# Substitutions in a minibinder against a Paenibacillus GrpB family protein

The binder covers a mostly helical surface of a GrpB family protein from Paenibacillus, where exposed hydrophobic side chains lie among charged ones, beside a short strand and a loop. All structures and outcomes here come from computational prediction, and real binding may differ.

Target sequence: MEIVSFARNKYHDQATELFLQESKKLKELLAHADIHHVGSSAIPGTLTKGDVDIQVRVKQEDFDEAVRVLESLYPVDEKGEQTASFRSFYTKETILPLGVQLTVCHTKHDVFHKFRDVLLINEGYRDQYDELKASYEGKDLESYREAQRHFFDQLKKTPEYRSM

Starting binder, 88 residues: MTDEEIFKELQRQIIEEIAKLPSEYRSPFLALLVQLMQKKKEAGPAMSNELYRSKLEEMLELLKEADKNAKTVDDYISYIREVRRVVA

Here is the predicted structure of the unmutated complex.
């Protein structure tokens, strides 16, 4: 049973630097991709597990090429869902652990940048997310992921999310 | 204008300038604005209103420069780093 632990995002500058370096490389290889720093490391001062997350957004016609490029750079995340519109990658070979989420624009999984923006603009939702994380410190990771899923389902209902 | 009204107007102008950037560079600058706002809130009186205003003004000027002059990926990365120094 895997447990979850959080720390304050004191690595925001370091996470941003990793994102900028990787996004430059990714943009050179996938010129039409829309590349975003997402997840807790993109939000200043929040509780985080210490991972950096990048979302690579592409049109459906570019998905297969994007999969080939990303597979050449990063291991596939074996725990991740694989669909015609989504692929997940993960590596610990970087200065901080790095997740890369390939999403086709306007499909089911094309949500991470929107969650980031809602959390950046609304302190109340940031505080709620931190409270959720604090309540799961040292607890079962699977239970945390279920609670996290519910939290993000509620964020989708907010005016801020819907206006995006 | 009160200090609070000045801060709100500067923050609004910063957000307006961020919105002119290419999609992928908006959130790093927005995150830096959020970080600065968090620092002011946490510091309370320890960060004077004059210092906070100065940092907002510097951030706004850098974003206006980026909107006018940035062309390459390296340009945007450079401006993000400049704003980060202001926030530090």
């Amino acid at each position: 049973m895997e447990i979850v632990s959080f720390a304050r995002n004191k690595y925001h500058d370091q996470a941003t630097e990793l994102f900028l370096q990787e996004s430059k490389k990714l943009k050179e290889l996938l010129a039409h991709a829309d590349i975003h720093h997402v997840g807790s490391s993109a939000i200043p001062g929040t509780l985080t597990k210490g991972d950096v997350d990048i979302q690579v957004r592409v049109k459906q016609e570019d998905f297969d090429e994007a999969v080939r490029v990303l597979e050449s750079l990063y291991p596939v995340d074996e725990k991740g869902e694989q669909t015609a519109s989504f692929r997940s990658f993960y590596t610990k070979e970087t200065i901080l652990p790095l997740g890369v989420q390939l999403t086709v624009c306007h499909t089911k999984h094309d949500v991470f940048h929107k969650f980031r923006d809602v959390l950046l603009i609304n302190e109340g939702y940031r505080d709620q997310y931190d409270e959720l994380k604090a309540s799961y410190e040292g607890k079962d990771l699977e239970s945390y992921r279920e609670a996290q899923r519910h939290f993000f389902d509620q964020l989708k209902k907010t005016p801020e999310y819907r206006s995006m | 204008m009160t200090d609070e009204e000045i801060f709100k107007e500067l923050q609004r102008q910063i957000i307006e300038e961020i919105a002119k950037l290419p999609s992928e560079y908006r959130s790093p600058f927005l995150a830096l604005l959020v970080q600065l706002m968090q620092k002011k809130k946490e510091a309370g009186p320890a960060m004077s209103n004059e210092l906070y205003r100065s940092k907002l003004e510097e951030m706004l000027e850098l974003l206006k420069e980026a909107d006018k002059n940035a062309k390459t990926v390296d340009d945007y990365i450079s401006y993000i780093r400049e704003v980060r120094r202001v926030v530090a």

Two binder helices form the starting interface. Helix 2 runs from the target's Lys27 and Asp34 past its Arg116, Leu120 and Pro44 to its Glu123. Helix 4 lies along the target helix bearing Asp13, Glu17, Leu20 and Lys24. Each design makes two substitutions in the incumbent, the best binder so far, and is compared with it.

## Design 1

Aspartate 74 to tyrosine with isoleucine 77 to valine is predicted to be deleterious. The binder's Asp74 forms a salt bridge with target Lys24, whereas tyrosine finds no steady partner. The shorter valine keeps target Leu20 but no longer reaches Lys24. Losing both holds on this lysine probably outweighs the contacts gained elsewhere.

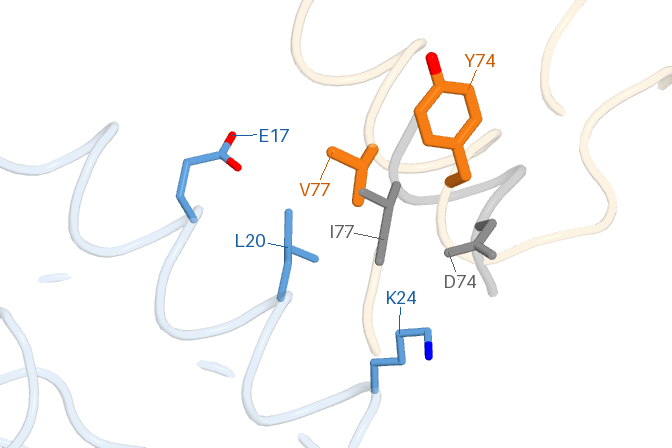
Binder Val77 and Tyr74 near target Glu17, Leu20 and Lys24, with old side chains gray, new ones orange and target residues blue. Dashes in these pictures mark polar contacts in a single prediction; the text counts only contacts that most of the models share.

## Design 2

With serine 27 to glutamate and aspartate 74 to glutamate, the design ranks far worse. Binder Glu74 preserves the salt bridge to target Lys24. Binder Glu27 gives up serine's hydrogen bond to target Arg116 and bonds instead to target His12 and His37. Neighboring contacts rearrange, suggesting that the longer side chain displaces helix 2.

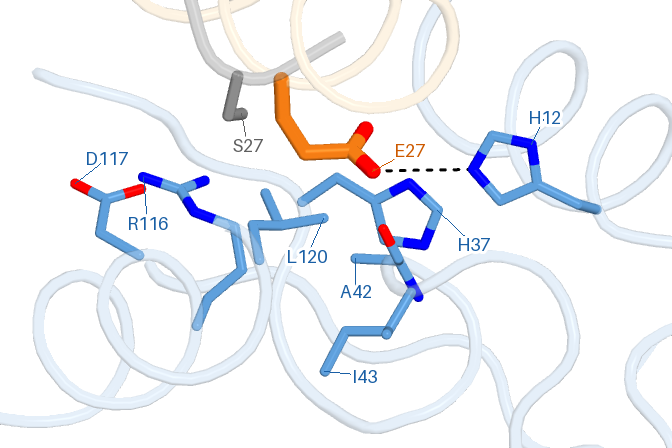
Serine 27 to glutamate, among target residues including His12, His37, Ala42 and Arg116.

## Design 3

Valine 34 to aspartate plus glutamine 38 to arginine is predicted to be strongly deleterious, and the binder cannot be placed reliably. In the incumbent, Val34 rests against target Pro44 and Leu120, while Gln38 hydrogen-bonds to that proline's backbone. A carboxylate on this nonpolar patch is a plausible cause, though the arginine may contribute.

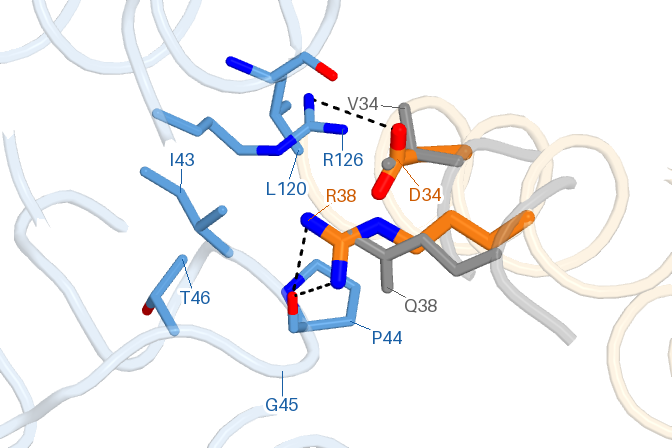
Binder Asp34 and Arg38, shown with target Pro44, Gly45, Leu120 and Arg126.

## Design 4

Combining valine 34 to glutamine with aspartate 74 to tryptophan ranks far worse. The polar glutamine leaves target Pro44 and Leu120 for target Arg126, and binder Gln38 also loses its hold on Pro44. Tryptophan offers no lasting contact in place of the salt bridge to target Lys24, so both helices give up interactions.

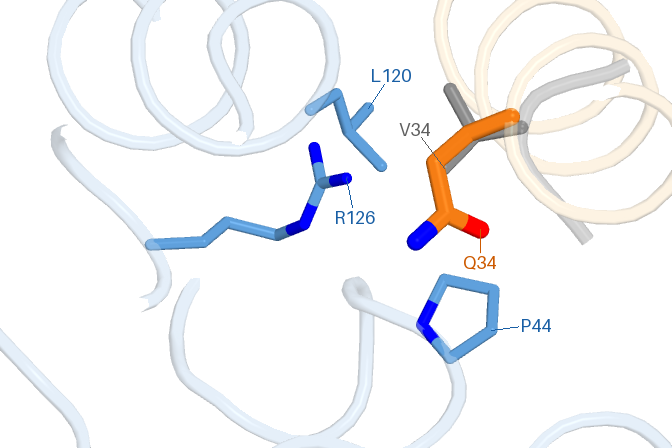
Valine 34 to glutamine, beside target Pro44, Leu120 and Arg126.

## Design 5

Serine 23 to alanine and arginine 81 to glutamate are together predicted to be strongly deleterious. Alanine lacks the hydroxyl that bonds to target Asp34. Binder Glu81 loses arginine's salt bridge to target Glu17 and brings a negative charge near that acid, so repulsion may add to the cost.

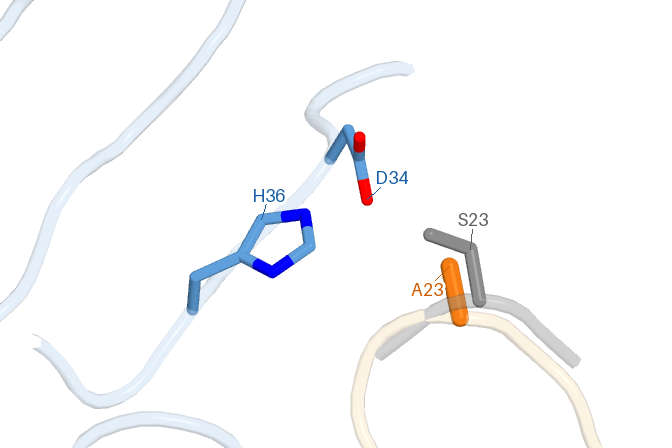
Serine 23 to alanine, next to target Asp34 and His36.

## Design 6

Arginine 81 to leucine with arginine 84 to methionine is predicted to be neutral. Both binder arginines form salt bridges with target Glu17, and both bridges disappear. Leucine only grazes target Leu20, while methionine lies against target Asp13. Exposed salt bridges compete with water, which may explain why uncharged side chains can substitute here.

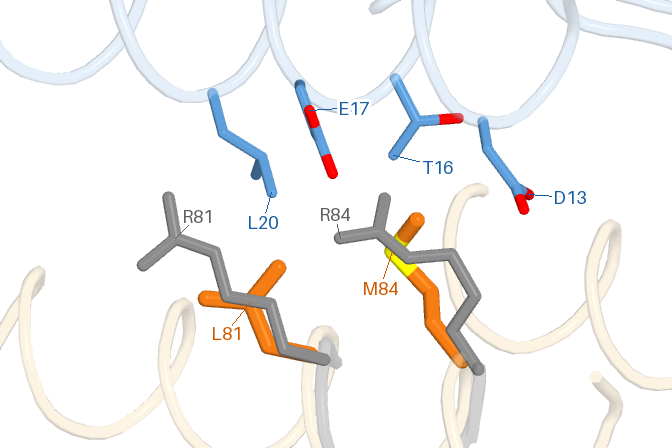
Binder Leu81 and Met84, facing target Asp13, Thr16, Glu17 and Leu20.

## Design 7

Valine 73 to isoleucine together with arginine 84 to methionine ranks better and becomes the incumbent. Isoleucine keeps valine's contact with target Lys24 and extends to target Lys27, whose long carbon chain offers nonpolar surface. Methionine trades arginine's polar bonds for packing against target Asp13 and Thr16.

Elsewhere, binder Ala31 gains target Leu120, and binder Ser23 loses its hydrogen bond. Broader packing may explain the improvement, but neither substitution is isolated.

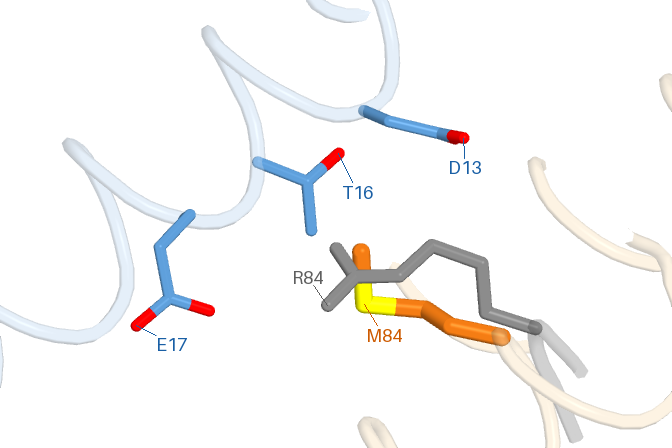
Arginine 84 to methionine, with target Asp13, Thr16 and Glu17.

## Design 8

Glutamate 24 to glutamine plus glutamine 35 to threonine leaves the ranking about level. Binder Glu24 pairs with target Lys27 but also sits near the like charge of target Asp34. Removing its charge ends both interactions, which may cancel. Threonine retains glutamine's contact with target Pro44.

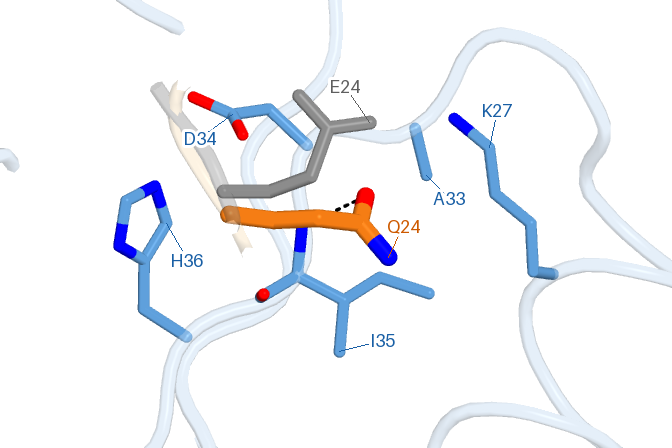
Glutamate 24 to glutamine, near target Lys27, Asp34 and His36.

## Design 9

For leucine 30 to alanine with aspartate 74 to glutamate, the predicted effect is deleterious. Alanine scarcely reaches target Leu120, which leucine covers, and binder Ala31 loses that contact too. Binder Glu74 lies against target Lys24, this time without a salt bridge. Either loss could account for the decline.

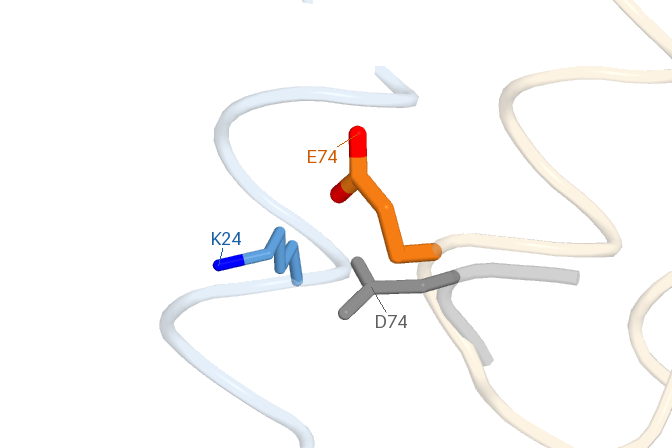
Aspartate 74 to glutamate, beside target Lys24.

## Design 10

Aspartate 74 to serine and methionine 84 to serine give a design that ranks far worse. The first replaces the salt bridge to target Lys24 with a marginal contact. The second loses target Thr16 and only brushes target Asp13. Serine appears too short to engage the target at these points on helix 4.

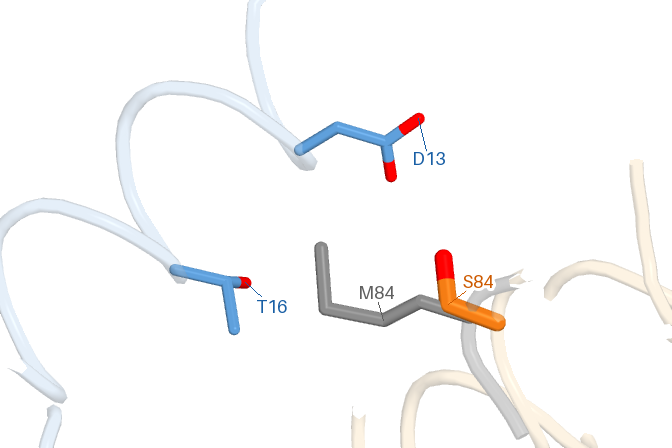
Methionine 84 to serine, opposite target Asp13 and Thr16.

## Design 11

Serine 27 to methionine with isoleucine 80 to leucine is predicted to be strongly deleterious. Methionine still meets target Arg116 but loses the hydrogen bond, and binder Gln38 loses its bond to the backbone of target Pro44. Leucine keeps isoleucine's contact with target Leu20. The visible losses lie on helix 2, although leucine's different shape could also matter.

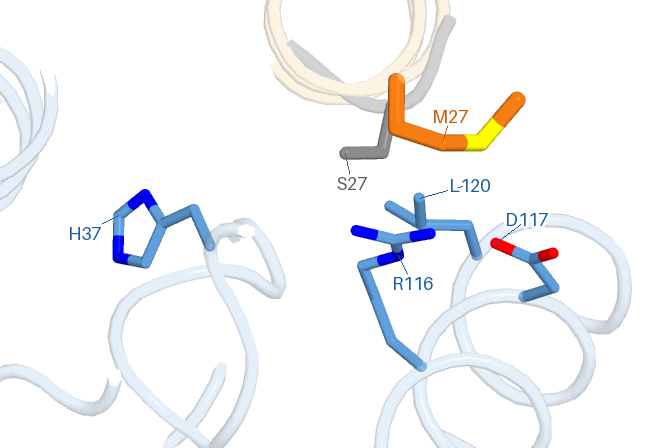
Serine 27 to methionine, among target His37, Arg116, Asp117 and Leu120.

## Design 12

Serine 23 to histidine plus glutamine 35 to lysine is predicted to be beneficial, and this design becomes the incumbent. Lysine keeps the contact with target Pro44 and adds a salt bridge to target Asp13, suiting a site with both nonpolar and acidic neighbors. Histidine, like serine, only skims target Asp34 and His36, adding faint contact with target His113 and Asp117. The salt bridge is the clearest gain, though the pair is judged together.

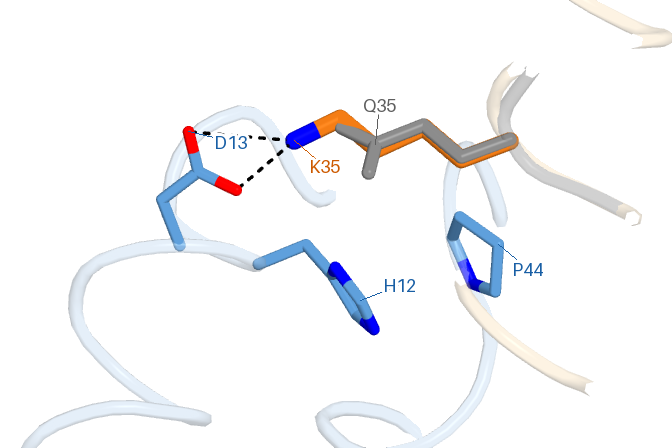
Glutamine 35 to lysine, with target His12, Asp13 and Pro44.

## Design 13

With valine 34 to methionine and arginine 81 to serine, the design ranks far worse. Methionine retains target Pro44 and Leu120 and also reaches target Ile43 and Arg126, while serine loses the salt bridge to target Glu17. Since design 6 tolerates losing that bridge, crowding by methionine or serine's small size may be responsible.

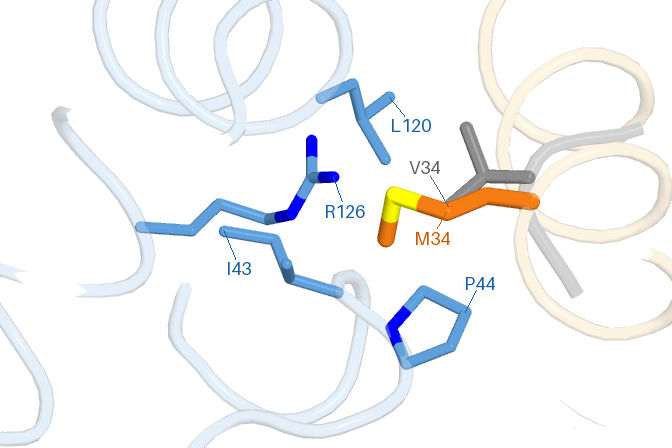
Valine 34 to methionine, among target Ile43, Pro44, Leu120 and Arg126.

## Design 14

Serine 27 to threonine with lysine 35 to arginine ranks worse. Arginine reproduces lysine's contacts with target Asp13 and Pro44. Threonine stays against target Arg116 but, despite its hydroxyl, makes no hydrogen bond to it, and binder Val34 loses target Leu120. Even an added methyl group may disturb the fit.

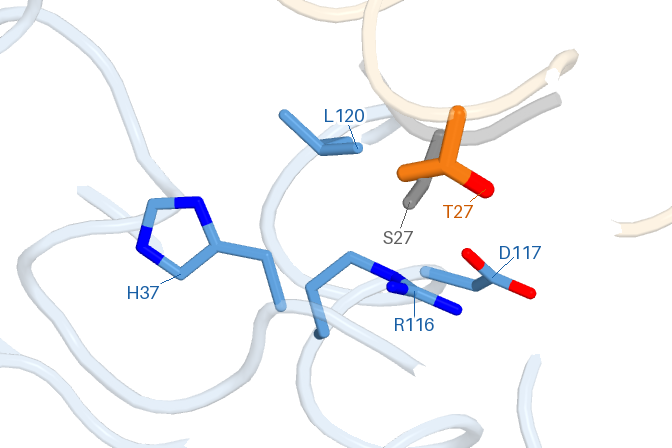
Serine 27 to threonine, near target His37, Arg116, Asp117 and Leu120.

## Design 15

The pairing of glutamate 24 to glycine and leucine 30 to tyrosine is predicted to be neutral. Glycine removes both the attraction to target Lys27 and the repulsion from target Asp34, which now hydrogen-bonds with binder His23. Tyrosine's ring takes over leucine's contact with target Leu120, suggesting room for a larger side chain.

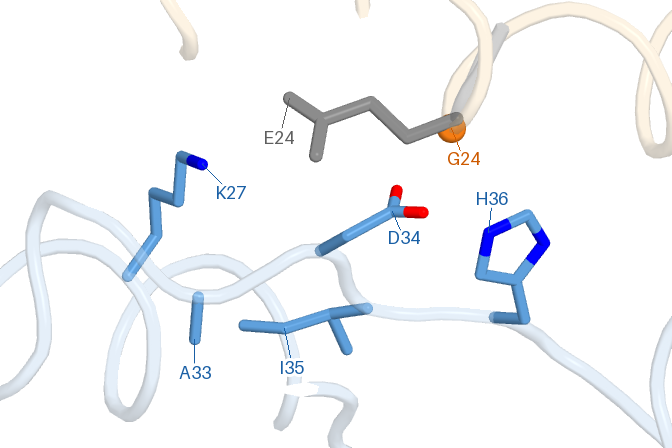
Glutamate 24 to glycine, beside target Lys27, Asp34 and His36.

## Design 16

Histidine 23 to serine with valine 34 to isoleucine ranks about the same as the incumbent. Isoleucine, branched like valine, keeps target Pro44 and Leu120. Serine retains only a faint contact with target His36. This hints that binder Lys35 supplies more of design 12's gain than His23, unless isoleucine masks a loss.

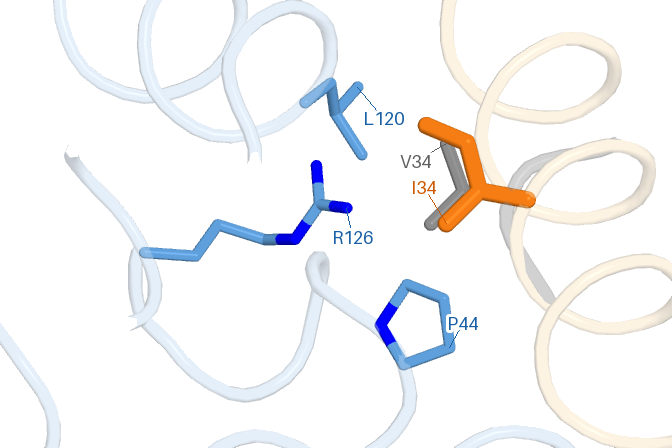
Valine 34 to isoleucine, with target Pro44, Leu120 and Arg126.

## Design 17

Valine 34 to tryptophan plus isoleucine 80 to phenylalanine is predicted to be strongly deleterious, with no dependable binding arrangement emerging. The incumbent's Val34 fits against target Pro44 and Leu120, and its Ile80 against target Leu20. Aromatic rings may be too bulky at one or both sites.

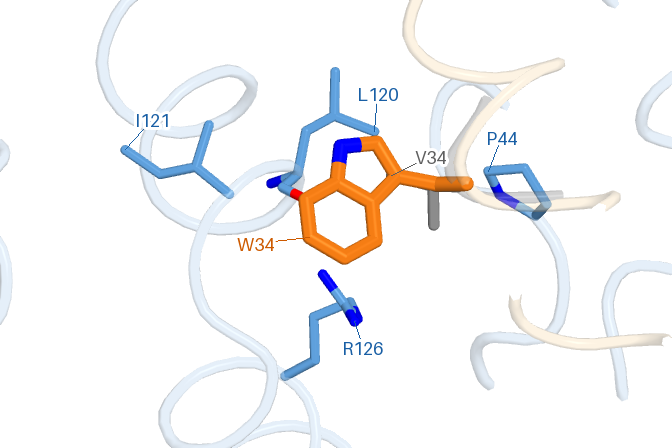
Valine 34 to tryptophan, shown with target Pro44, Leu120, Ile121 and Arg126.

## Design 18

Lysine 35 to phenylalanine with isoleucine 77 to methionine ranks far worse. Phenylalanine keeps target Pro44 but cannot form the salt bridge to target Asp13. Methionine keeps target Leu20 and Lys24 and adds target Ser23. The lost bridge may contribute, but the contacts do not fully explain so large a drop.

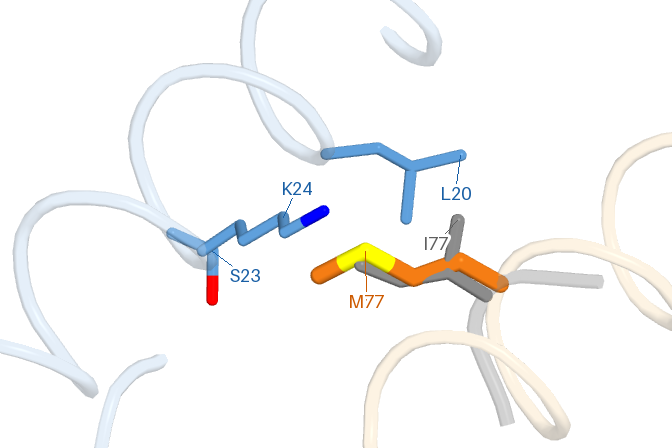
Isoleucine 77 to methionine, against target Leu20, Ser23 and Lys24.

## The resulting binder

Design 12 is the best overall, ranking far better than the start with a confidently predicted interface. It carries valine 73 to isoleucine, arginine 84 to methionine, serine 23 to histidine and glutamine 35 to lysine.

Final sequence: MTDEEIFKELQRQIIEEIAKLPHEYRSPFLALLVKLMQKKKEAGPAMSNELYRSKLEEMLELLKEADKNAKTIDDYISYIREVMRVVA

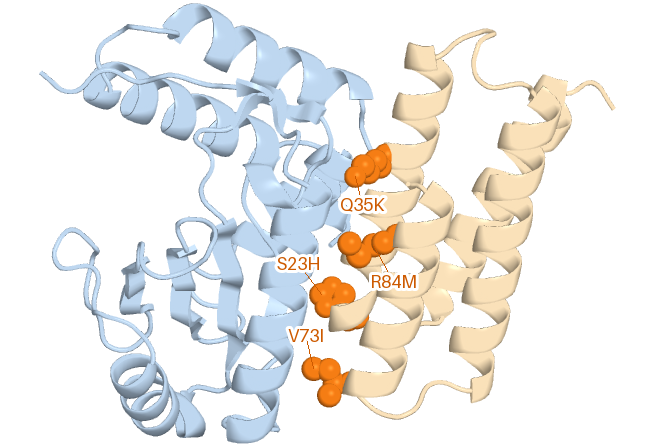
The final complex, with the target pale blue, the binder pale orange and side chains that differ from the start as orange spheres.

## What this target wants

Because substitutions come in pairs, preferences at single positions are inferences. On binder helix 2, the predictions favor valine or isoleucine at 34 against target Pro44 and Leu120, and leucine or tyrosine at 30 over Leu120. They favor serine at 27, as every replacement loses the hydrogen bond to target Arg116. Lysine at 35 links target Pro44 and Asp13, while the retained binder Gln38 and Lys41 engage the target's Pro44 backbone and Glu123. Binder positions 23 and 24 appear more tolerant.

On binder helix 4, the predictions favor isoleucines at 73, 77 and 80 along target Lys27, Lys24 and Leu20. They also favor aspartate at 74 opposite target Lys24, methionine at 84 against target Asp13 and Thr16, and arginine or possibly leucine at 81.

The predictions disfavor enlarging binder position 27, placing polar, long or aromatic side chains at 34, losing the short acid at 74, and putting glutamate at 81. Trimming 30, 77, 81 or 84 to small side chains also accompanies worse rankings. Extra contacts alone do not ensure better predicted binding, and the favored side chains are those that add reach while preserving the existing fit.